The target is a bacterial DUF433 domain-containing protein. Its site spans helices and loops, mixing charged side chains with aromatic and other hydrophobic ones. The binder is an antibody Fv.

Target sequence: MLFTRQCAVRESEVESMAQRTVLRLGQHVVSDPEICGGSPTVAGTRVPVRVISGWWKAGMTLDEIMDGYPHLKPEQVTAALTYYFENREEIEREIEANSEAQWRRLTPVVEVVA

Starting design: VH: QVQLQESGPGLVKPSETLSLTCTVSGGSINSDLLEWGWIRQPPGKGLEWIGSIFGNGATYYNPSLKSRVTISVDTSKNQFSLKMNSMTAADTAVYYCARFMEAFGDDDTVRYRHIFYYWGQGTLVTVSS VL: QSALTQPPSVSGAPGQRVAISCTGSSANIGAGNYVHWYQQLPRTAPKLLIYGSTNRRSGVPDRFSGSQSGTSASLVITGLQPEDEADYFCQSYDSSLKAAVFGTGTKVTVL

Predicted complex (target, then binder):
């Protein structure tokens, strides 16, 4: 698999979505059929809104989320959260569907995860 | 905003069990996304990772210490704890609790792990011999 | 022996540049594992400065920078300030030990 566990969509599903255009969903938030199966992401990145929302729900501050994604700017993180607050039901379903993967992943270095 | 505070006895007799508690304030320990852990520092020496625990109870231990370490969580008190059996003089150290962080690069297949983001003030534990 | 080796001390005058090396092996830094850096002021807990070899924690001045190459990493402090006098530790993950490992520590003295 070329996609990380943060993206729920497997590579084999990408072909049916490749014919769709990138949709702008909000400031700094897009749906790109080739990225995470079209799940809302921060524009120009592979970071899903559901992942940023998950960290916020876990009680992380803006600074902590920014340290977790050092390539993101504050306006990108707040835009992702804005989209989440405006589309809670959608994003909550994505969080539930991806709960085992969104904060834990195997690295190139082998780790045992319980 | 998260703060961690170690508590427990400062003196332990050889062969006895060390028991420390870390109290977390400014945030909830009850999340399976957040990892909490213990590190120690012998006087004038370097740091050693002991182990970690998630809010759902999943634990990870330094293999060199695993046989005598147990880490647990008490979500009702917003605390996590360390038990270390069979203490010796070599276990004399300042013990820190910590919250880990994960971070990700531009390609989120690149992960930065084992980052000790918040540390407690530390508590000195002396093993009298 | 520690898995990561640092010089015991480095020194510089205010405003100068100092560099701290962190030398590992193929089991840690050389395995592609990133390096984190901590500052420890006297009688205090360590504080995270740099993570993922090059990223500054929020609030850390840009005079602190990190790099990684091969089996080694480096922390550079430019514009050295009196408050930078502290112990500095590198840290990585060791794939053989299956554990986080810390460097031997470097005392930075501001002259």
């Amino acid at each position: 698999m070329l996609f990380t566990r943060q993206c729920a969509v497997r590579e084999s599903e990408v072909e049916s979505m490749a014919q769709r255009t990138v949709l702008r969903l909000g400031q700094h938030v897009v749906s790109d059929p080739e990225i995470c199966g079209g799940s809302p992401t921060v524009a120009g990145t592979r970071v899903p809104v559901r992942v940023i929302s998950g960290w916020w729900k876990a009680g992380m501050t803006l600074d902590e989320i920014m340290d977790g994604y050092p390539h993101l700017k504050p306006e990108q993180v707040t835009a992702a959260l804005t989209y989440y607050f405006e589309n809670r039901e959608e994003i909550e379903r994505e969080i539930e569907a991806n709960s085992e993967a969104q904060w834990r992943r195997l690295t190139p270095v082998v780790e045992v995860v319980a | 905003q998260v703060q961690l505070q170690e508590s427990g006895p400062g003196l332990v007799k050889p062969s006895e069990t060390l028991s420390l508690t870390c109290t977390v304030s400014g945030g909830s320990i009850n999340s399976d996304l957040l990892e909490w852990g213990w590190i120690r520092q012998p006087p004038g020496k370097g740091l050693e990772w002991i182990g970690s625990i998630f809010g759902n109870g999943a634990t990870y231990y330094n293999p060199s210490l695993k046989s005598r370490v147990t880490i647990s969580v008490d979500t009702s008190k917003n605390q996590f704890s360390l038990k270390m059996n069979s203490m010796t003089a070599a276990d004399t150290a300042v013990y820190y609790c910590a919250r880990f962080m994960e971070a990700f690069g531009d390609d989120d297949t690149v992960r930065y792990r084992h980052i000790f983001y918040y540390w407690g003030q530390g508590t000195l534990v002396t093993v009298s011999s | 022996q520690s898995a990561l080796t640092q010089p015991p001390s480095v020194s510089g005058a205010p405003g100068q540049r100092v560099a701290i090396s962190c030398t590992g092996s193929s089991a840690n830094i050389g395995a592609g594992n990133y390096v984190h850096w901590y500052q420890q002021l006297p009688r205090t807990a360590p504080k995270l400065l740099i993570y993922g070899s090059t990223n500054r924690r929020s609030g850390v001045p840009d005079r602190f920078s990190g790099s990684q190459s091969g089996t080694s990493a480096s922390l550079v402090i430019t514009g050295l300030q009196p408050e930078d006098e502290a112990d500095y530790f590198c840290q990585s993950y060791d794939s053989s030990l299956k554990a986080a490992v810390f460097g031997t520590g470097t005392k930075v003295t501001v002259l």

All structures and binding effects here come from computed models, not measurements. HC and LC mark the binder's heavy and light chains, each numbered sequentially; residues without a chain label are the target's. The starting design is the first lead.

## Candidate 1

Problem: Do glycine in place of LC Tyr51 and aspartate in place of LC Tyr93 weaken or strengthen binding?

Solution: They greatly weaken predicted binding. LC Tyr51 lay against Asp67 and hydrogen-bonded to its backbone, while LC Tyr93 touched Val109. The variant has no reliable pose, and either loss could be responsible.

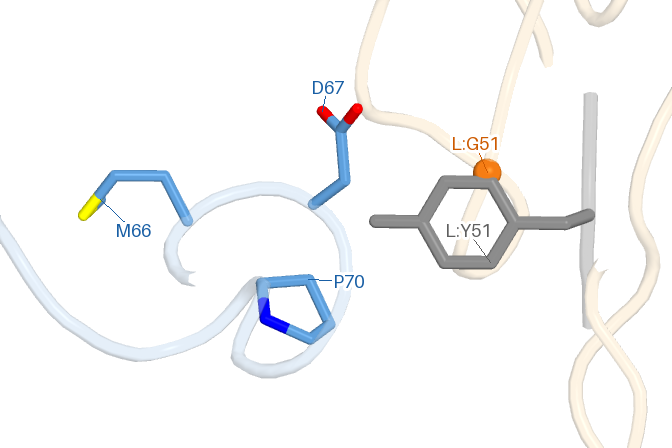
Glycine in place of LC Tyr51 near Asp67, with old side chains gray, new ones orange and target residues blue. Each close-up shows one of several predicted models, with close polar atoms joined by dashes; a bond that most other predictions lack is treated as absent in the text.

## Candidate 2

Problem: With arginine in place of HC Met101 and asparagine in place of LC Tyr51, where does the design land?

Solution: Far below the current lead in the predictions. Both original residues rested on Asp67. Arginine might seem a natural partner for that acid, but no convincing complex emerges.

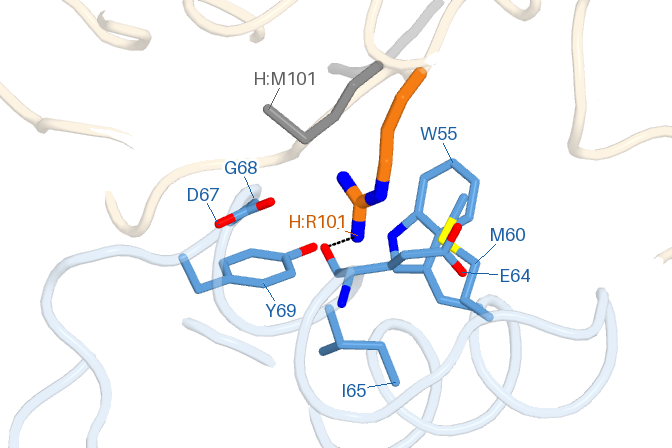
Arginine in place of HC Met101, near Trp55, Glu64 and Asp67.

## Candidate 3

Problem: Is affinity lost with serine in place of HC Tyr117 and proline in place of LC Ser95?

Solution: Yes, predicted affinity falls sharply, and the pose becomes uncertain. HC Tyr117 leaned on Glu64 and Asp67, hydrogen-bonding to the latter, whereas LC Ser95 had no lasting contact. Serine probably lacks tyrosine's reach, though proline may also disturb its loop.

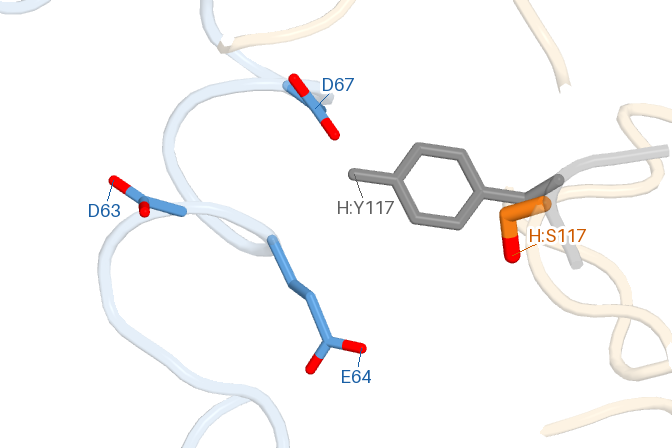
Serine in place of HC Tyr117, near Glu64 and Asp67.

## Candidate 4

Problem: What do aspartate in place of HC Phe104 and tryptophan in place of LC Arg57 do to affinity?

Solution: They severely reduce computed affinity. HC Phe104 nestled against Gln6 and Tyr69 and made a backbone hydrogen bond with Gly68; LC Arg57 only grazed Asp67. The variant cannot be placed reliably, perhaps because a charge replaces a packed ring.

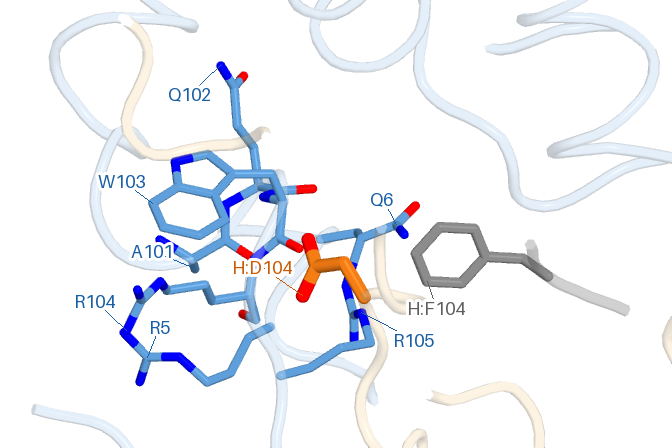
Aspartate in place of HC Phe104, overlaid on the earlier pose near Gln6 and Arg105.

## Candidate 5

Problem: Were the binder to carry glycine in place of both HC Ser31 and LC Ser58, how would it fare?

Solution: Likely far worse than the current lead. HC Gly31 loses a faint touch on Ala58. LC Gly58 keeps its backbone hydrogen bond to Asp67 but no longer meets Asp63. The pose moves, bringing LC Tyr34 against Ala114. Lost packing and added flexibility may both hurt.

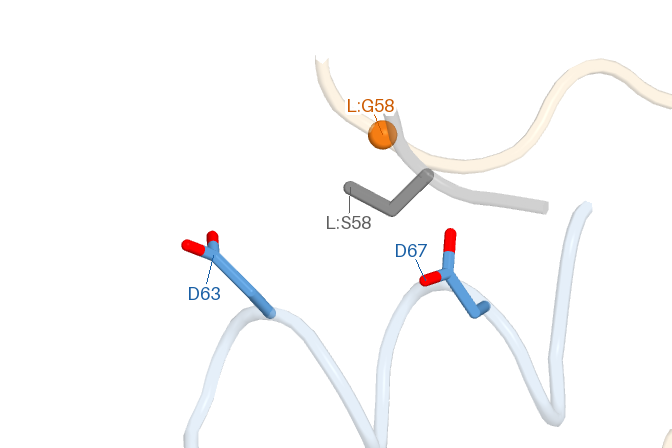
Glycine in place of LC Ser58, near Asp63 and Asp67.

## Candidate 6

Problem: Would leucine in place of HC Phe104 tighten or loosen the grip?

Solution: Loosen it, the model predicts. Leucine retains the contacts with Gln6, Tyr69 and the Gly68 backbone, although the binder shifts. Those contacts do not explain the drop; a broad, flat ring may simply fit better.

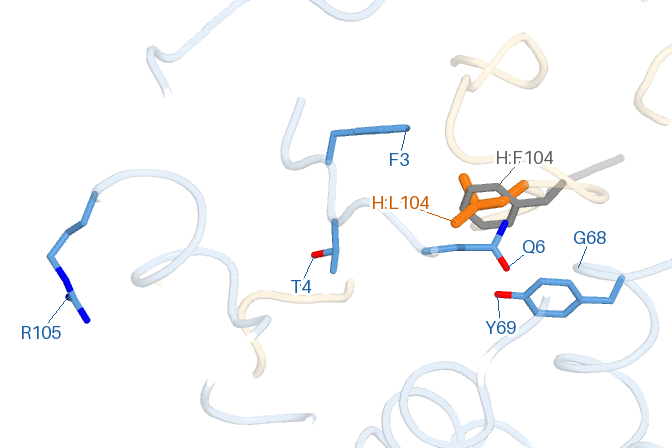
Leucine in place of HC Phe104, near Gln6, Gly68 and Tyr69.

## Candidate 7

Problem: Do isoleucine in place of HC Tyr60 and arginine in place of LC Ser95 weaken or strengthen binding?

Solution: They weaken predicted binding. The contact between HC Tyr60 and Val112 disappears, and neither newcomer engages the target. A fresh backbone hydrogen bond from HC Gly105 to Gln6 apparently does not compensate.

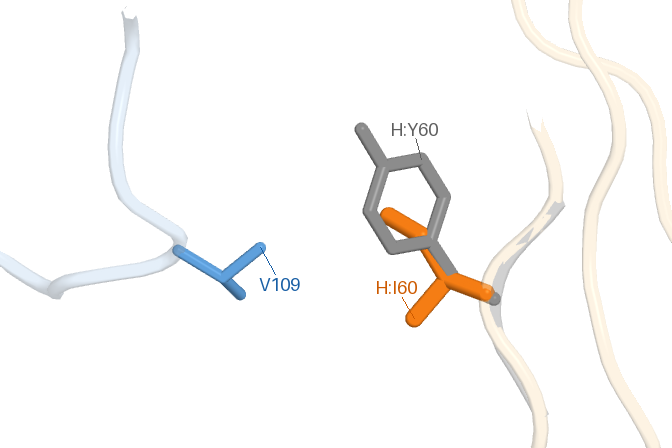
Isoleucine in place of HC Tyr60 near Val109, with the old binder overlaid on the new pose.

## Candidate 8

Problem: With tyrosine in place of LC Asn55, where does the design land?

Solution: Above the current lead in the predictions, so the replacement stays. Asparagine touched only Pro70. In an adjusted pose, tyrosine covers Pro70 and His71 and hydrogen-bonds to the histidine, suggesting that a longer, polar-tipped aromatic suits this loop.

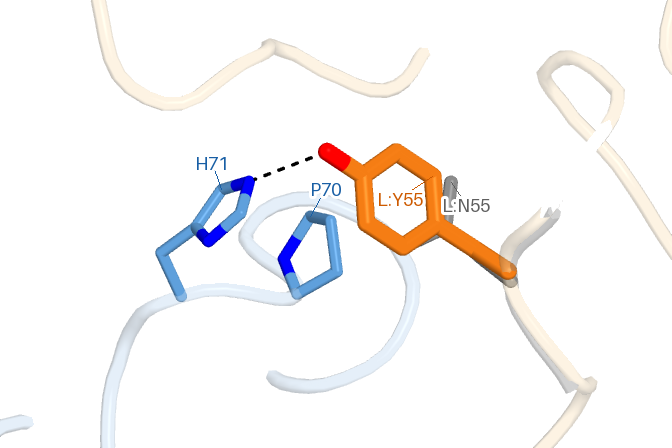
Tyrosine in place of LC Asn55, near Pro70 and His71.

## Candidate 9

Problem: Is affinity lost with phenylalanine in place of HC Leu34 and proline in place of HC Asp106?

Solution: No, predicted affinity rises, and both carry forward. HC Phe34 keeps Trp55 and Ala58 and adds Met60, plausibly covering that hydrophobic patch better. HC Pro106 stays against His71 and gains a backbone hydrogen bond with Arg46, while LC Tyr55 lets go of His71. Neither replacement can be credited alone.

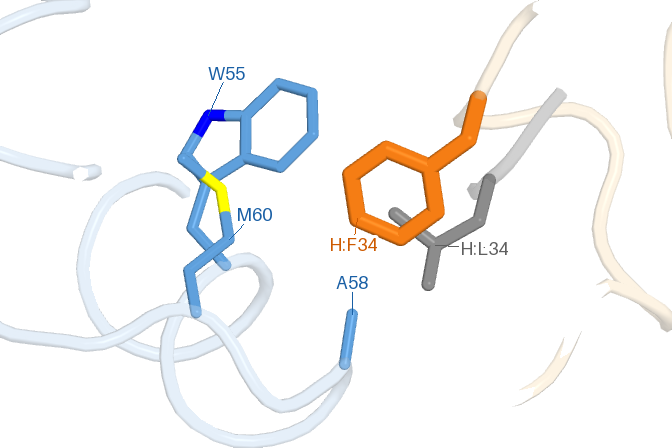
Phenylalanine in place of HC Leu34, near Trp55, Ala58 and Met60.

## Candidate 10

Problem: What happens to affinity with asparagine in place of HC Asp32, aspartate in place of HC Phe34, histidine in place of HC Tyr117 and arginine in place of LC Tyr51?

Solution: Computed affinity plunges, with no dependable pose. Neutralizing HC Asp32 might ease repulsion from Glu100, but the binder also gives up the ring on the Trp55 patch and the tyrosines holding Asp67.

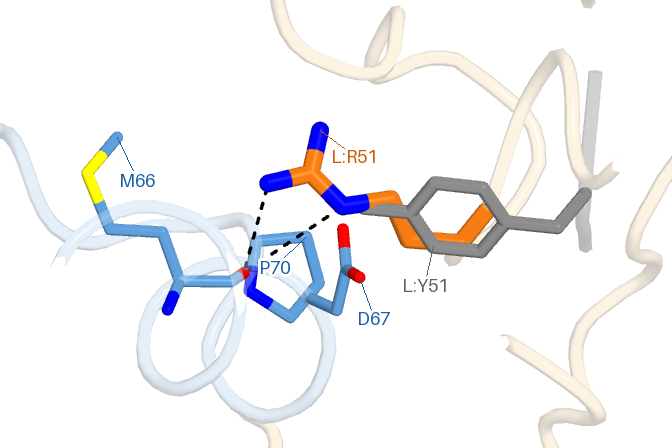
Arginine in place of LC Tyr51, near Asp67 and Pro70.

## Candidate 11

Problem: How would the binder fare with leucine in place of HC Arg113 and isoleucine in place of LC Tyr34?

Solution: Likely worse than the current lead. HC Arg113 only brushed Val112, and leucine settles against Glu111 as the pose changes. LC Ile34 loses the tyrosine's contact with Ala114, which may outweigh that gain.

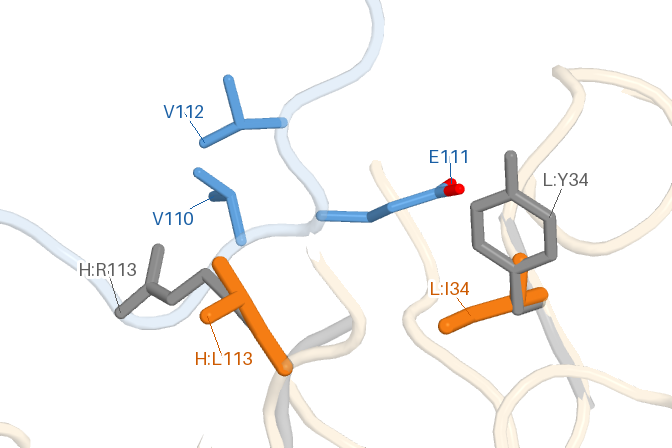
Leucine in place of HC Arg113 and isoleucine in place of LC Tyr34, with Glu111 and Val112, the old binder overlaid on the new pose.

## Candidate 12

Problem: Would asparagine in place of HC Leu33 and tryptophan in place of HC Phe54 tighten or loosen the grip?

Solution: Neither, by prediction, so the current lead stands. HC Asn33 preserves the Trp55 contact and adds Leu2, while HC Trp54, like its predecessor, finds no regular partner.

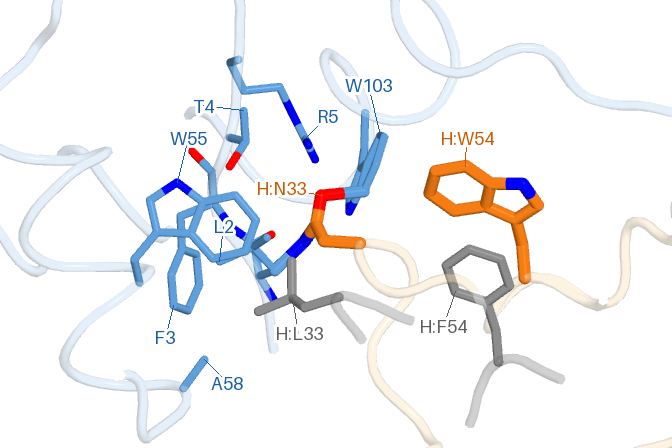
Asparagine in place of HC Leu33 and tryptophan in place of HC Phe54, with Leu2, Trp55 and Trp103.

## Candidate 13

Problem: Do glutamate in place of HC Asp32 and lysine in place of HC Tyr60 weaken or strengthen binding?

Solution: Predicted binding is essentially unchanged, and neither is kept. In a shifted pose, HC Glu32 skims Arg105, where the aspartate sat near like-charged Glu100. HC position 60 is now disengaged with either side chain.

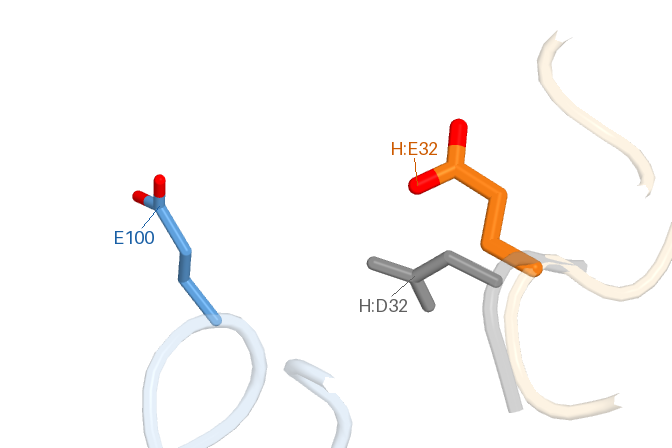
Glutamate in place of HC Asp32, shown with Glu100.

## Candidate 14

Problem: Where does the design land with isoleucine in place of HC Ala58, tyrosine in place of HC Glu102, proline in place of HC Val110 and glutamine in place of HC Tyr118?

Solution: Above the current lead in the predictions, and all four stay. The binder repositions: HC Ile58 meets Thr107, and HC Tyr102 and HC Pro110 press on Leu106, all from positions with little or no earlier contact. HC Phe54 also reaches Leu106, and HC Asp32 meets Gln102 and Trp103.

This largely hydrophobic gain seems to outweigh the losses. HC Gln118 gives up the hydrogen bond and packing with Glu64, HC Phe34 leaves Ala58, HC Phe104 leaves Arg5, and LC Ser58 drops a hydrogen bond to Asp63.

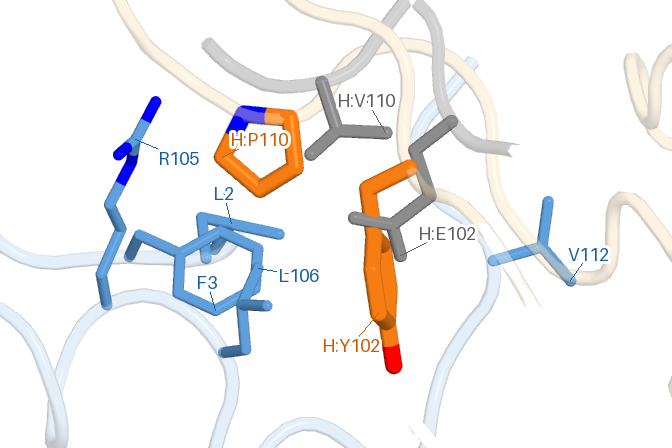
Tyrosine in place of HC Glu102 and proline in place of HC Val110, near Arg105 and Leu106.

## Candidate 15

Problem: Is affinity lost with serine in place of HC Arg111?

Solution: Yes, predicted affinity drops. Neither residue holds the target, yet the pose moves, parting HC Asp32 from Gln102, HC Asn56 from Trp103 and HC Ile58 from Thr107. The arginine may act indirectly by shaping its loop.

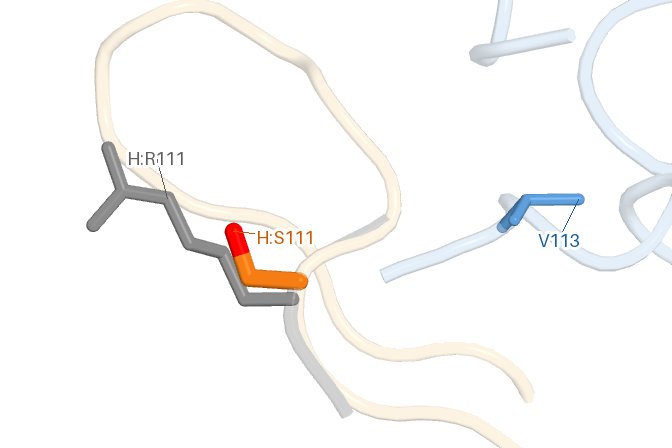
Serine in place of HC Arg111, shown with Val113.

## Candidate 16

Problem: What do isoleucine in place of HC Phe100 and glutamate in place of HC Arg113 do to affinity?

Solution: They raise computed affinity, and both are kept. Neither new residue consistently touches the target. The contact of HC Arg113 with Val109 goes, while HC Arg99 gains one with Met60. These small changes do not clearly explain the improvement.

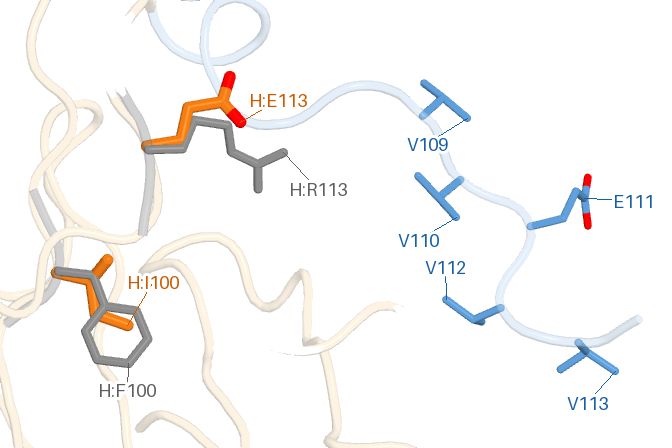
Glutamate in place of HC Arg113 and isoleucine in place of HC Phe100, with Val109 through Val113.

## What the target wants

Candidate 16 is the best overall, predicted to bind far better than the starting design, with a confidently modelled interface. It combines the replacements from candidates 8, 9, 14 and 16.

Final design: VH: QVQLQESGPGLVKPSETLSLTCTVSGGSINSDLFEWGWIRQPPGKGLEWIGSIFGNGITYYNPSLKSRVTISVDTSKNQFSLKMNSMTAADTAVYYCARIMYAFGPDDTPRYEHIFYQWGQGTLVTVSS VL: QSALTQPPSVSGAPGQRVAISCTGSSANIGAGNYVHWYQQLPRTAPKLLIYGSTYRRSGVPDRFSGSQSGTSASLVITGLQPEDEADYFCQSYDSSLKAAVFGTGTKVTVL

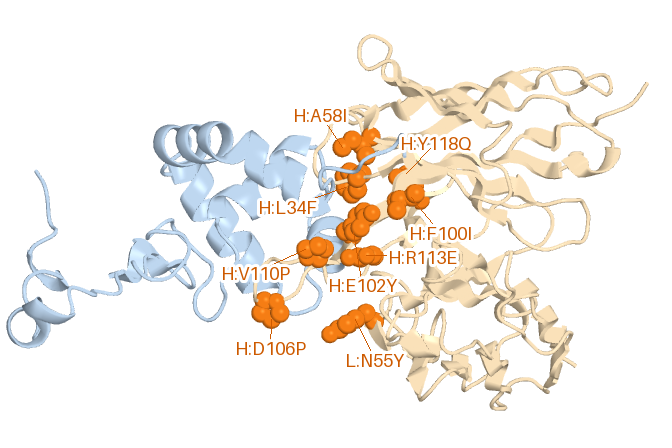
The final complex, with the target pale blue, the binder pale orange and side chains that differ from the start as orange spheres.

The predictions favor hydrogen-bonding partners along the target's acidic helix: HC Tyr117, LC Tyr51 and LC Ser58 around Asp67, with HC Arg99 forming a salt bridge to Glu64. On the adjoining loop, they favor tyrosine at LC position 55, which again reaches His71 in the final model, and phenylalanine over leucine at HC position 104, against Tyr69. Nearby, HC Pro106 bonds to the Arg46 backbone and HC Asp108 pairs with Arg105.

They also favor hydrophobic coverage: HC Phe34 on Trp55 and Met60, and HC Phe54, HC Ile58, HC Tyr102 and HC Pro110 around Leu106 and Thr107, although the replacements among these were tested only in groups.

The predictions argue against removing the tyrosines around Asp67, putting charges where rings pack, or assuming that a residue without target contacts, such as HC Arg111, is free to change.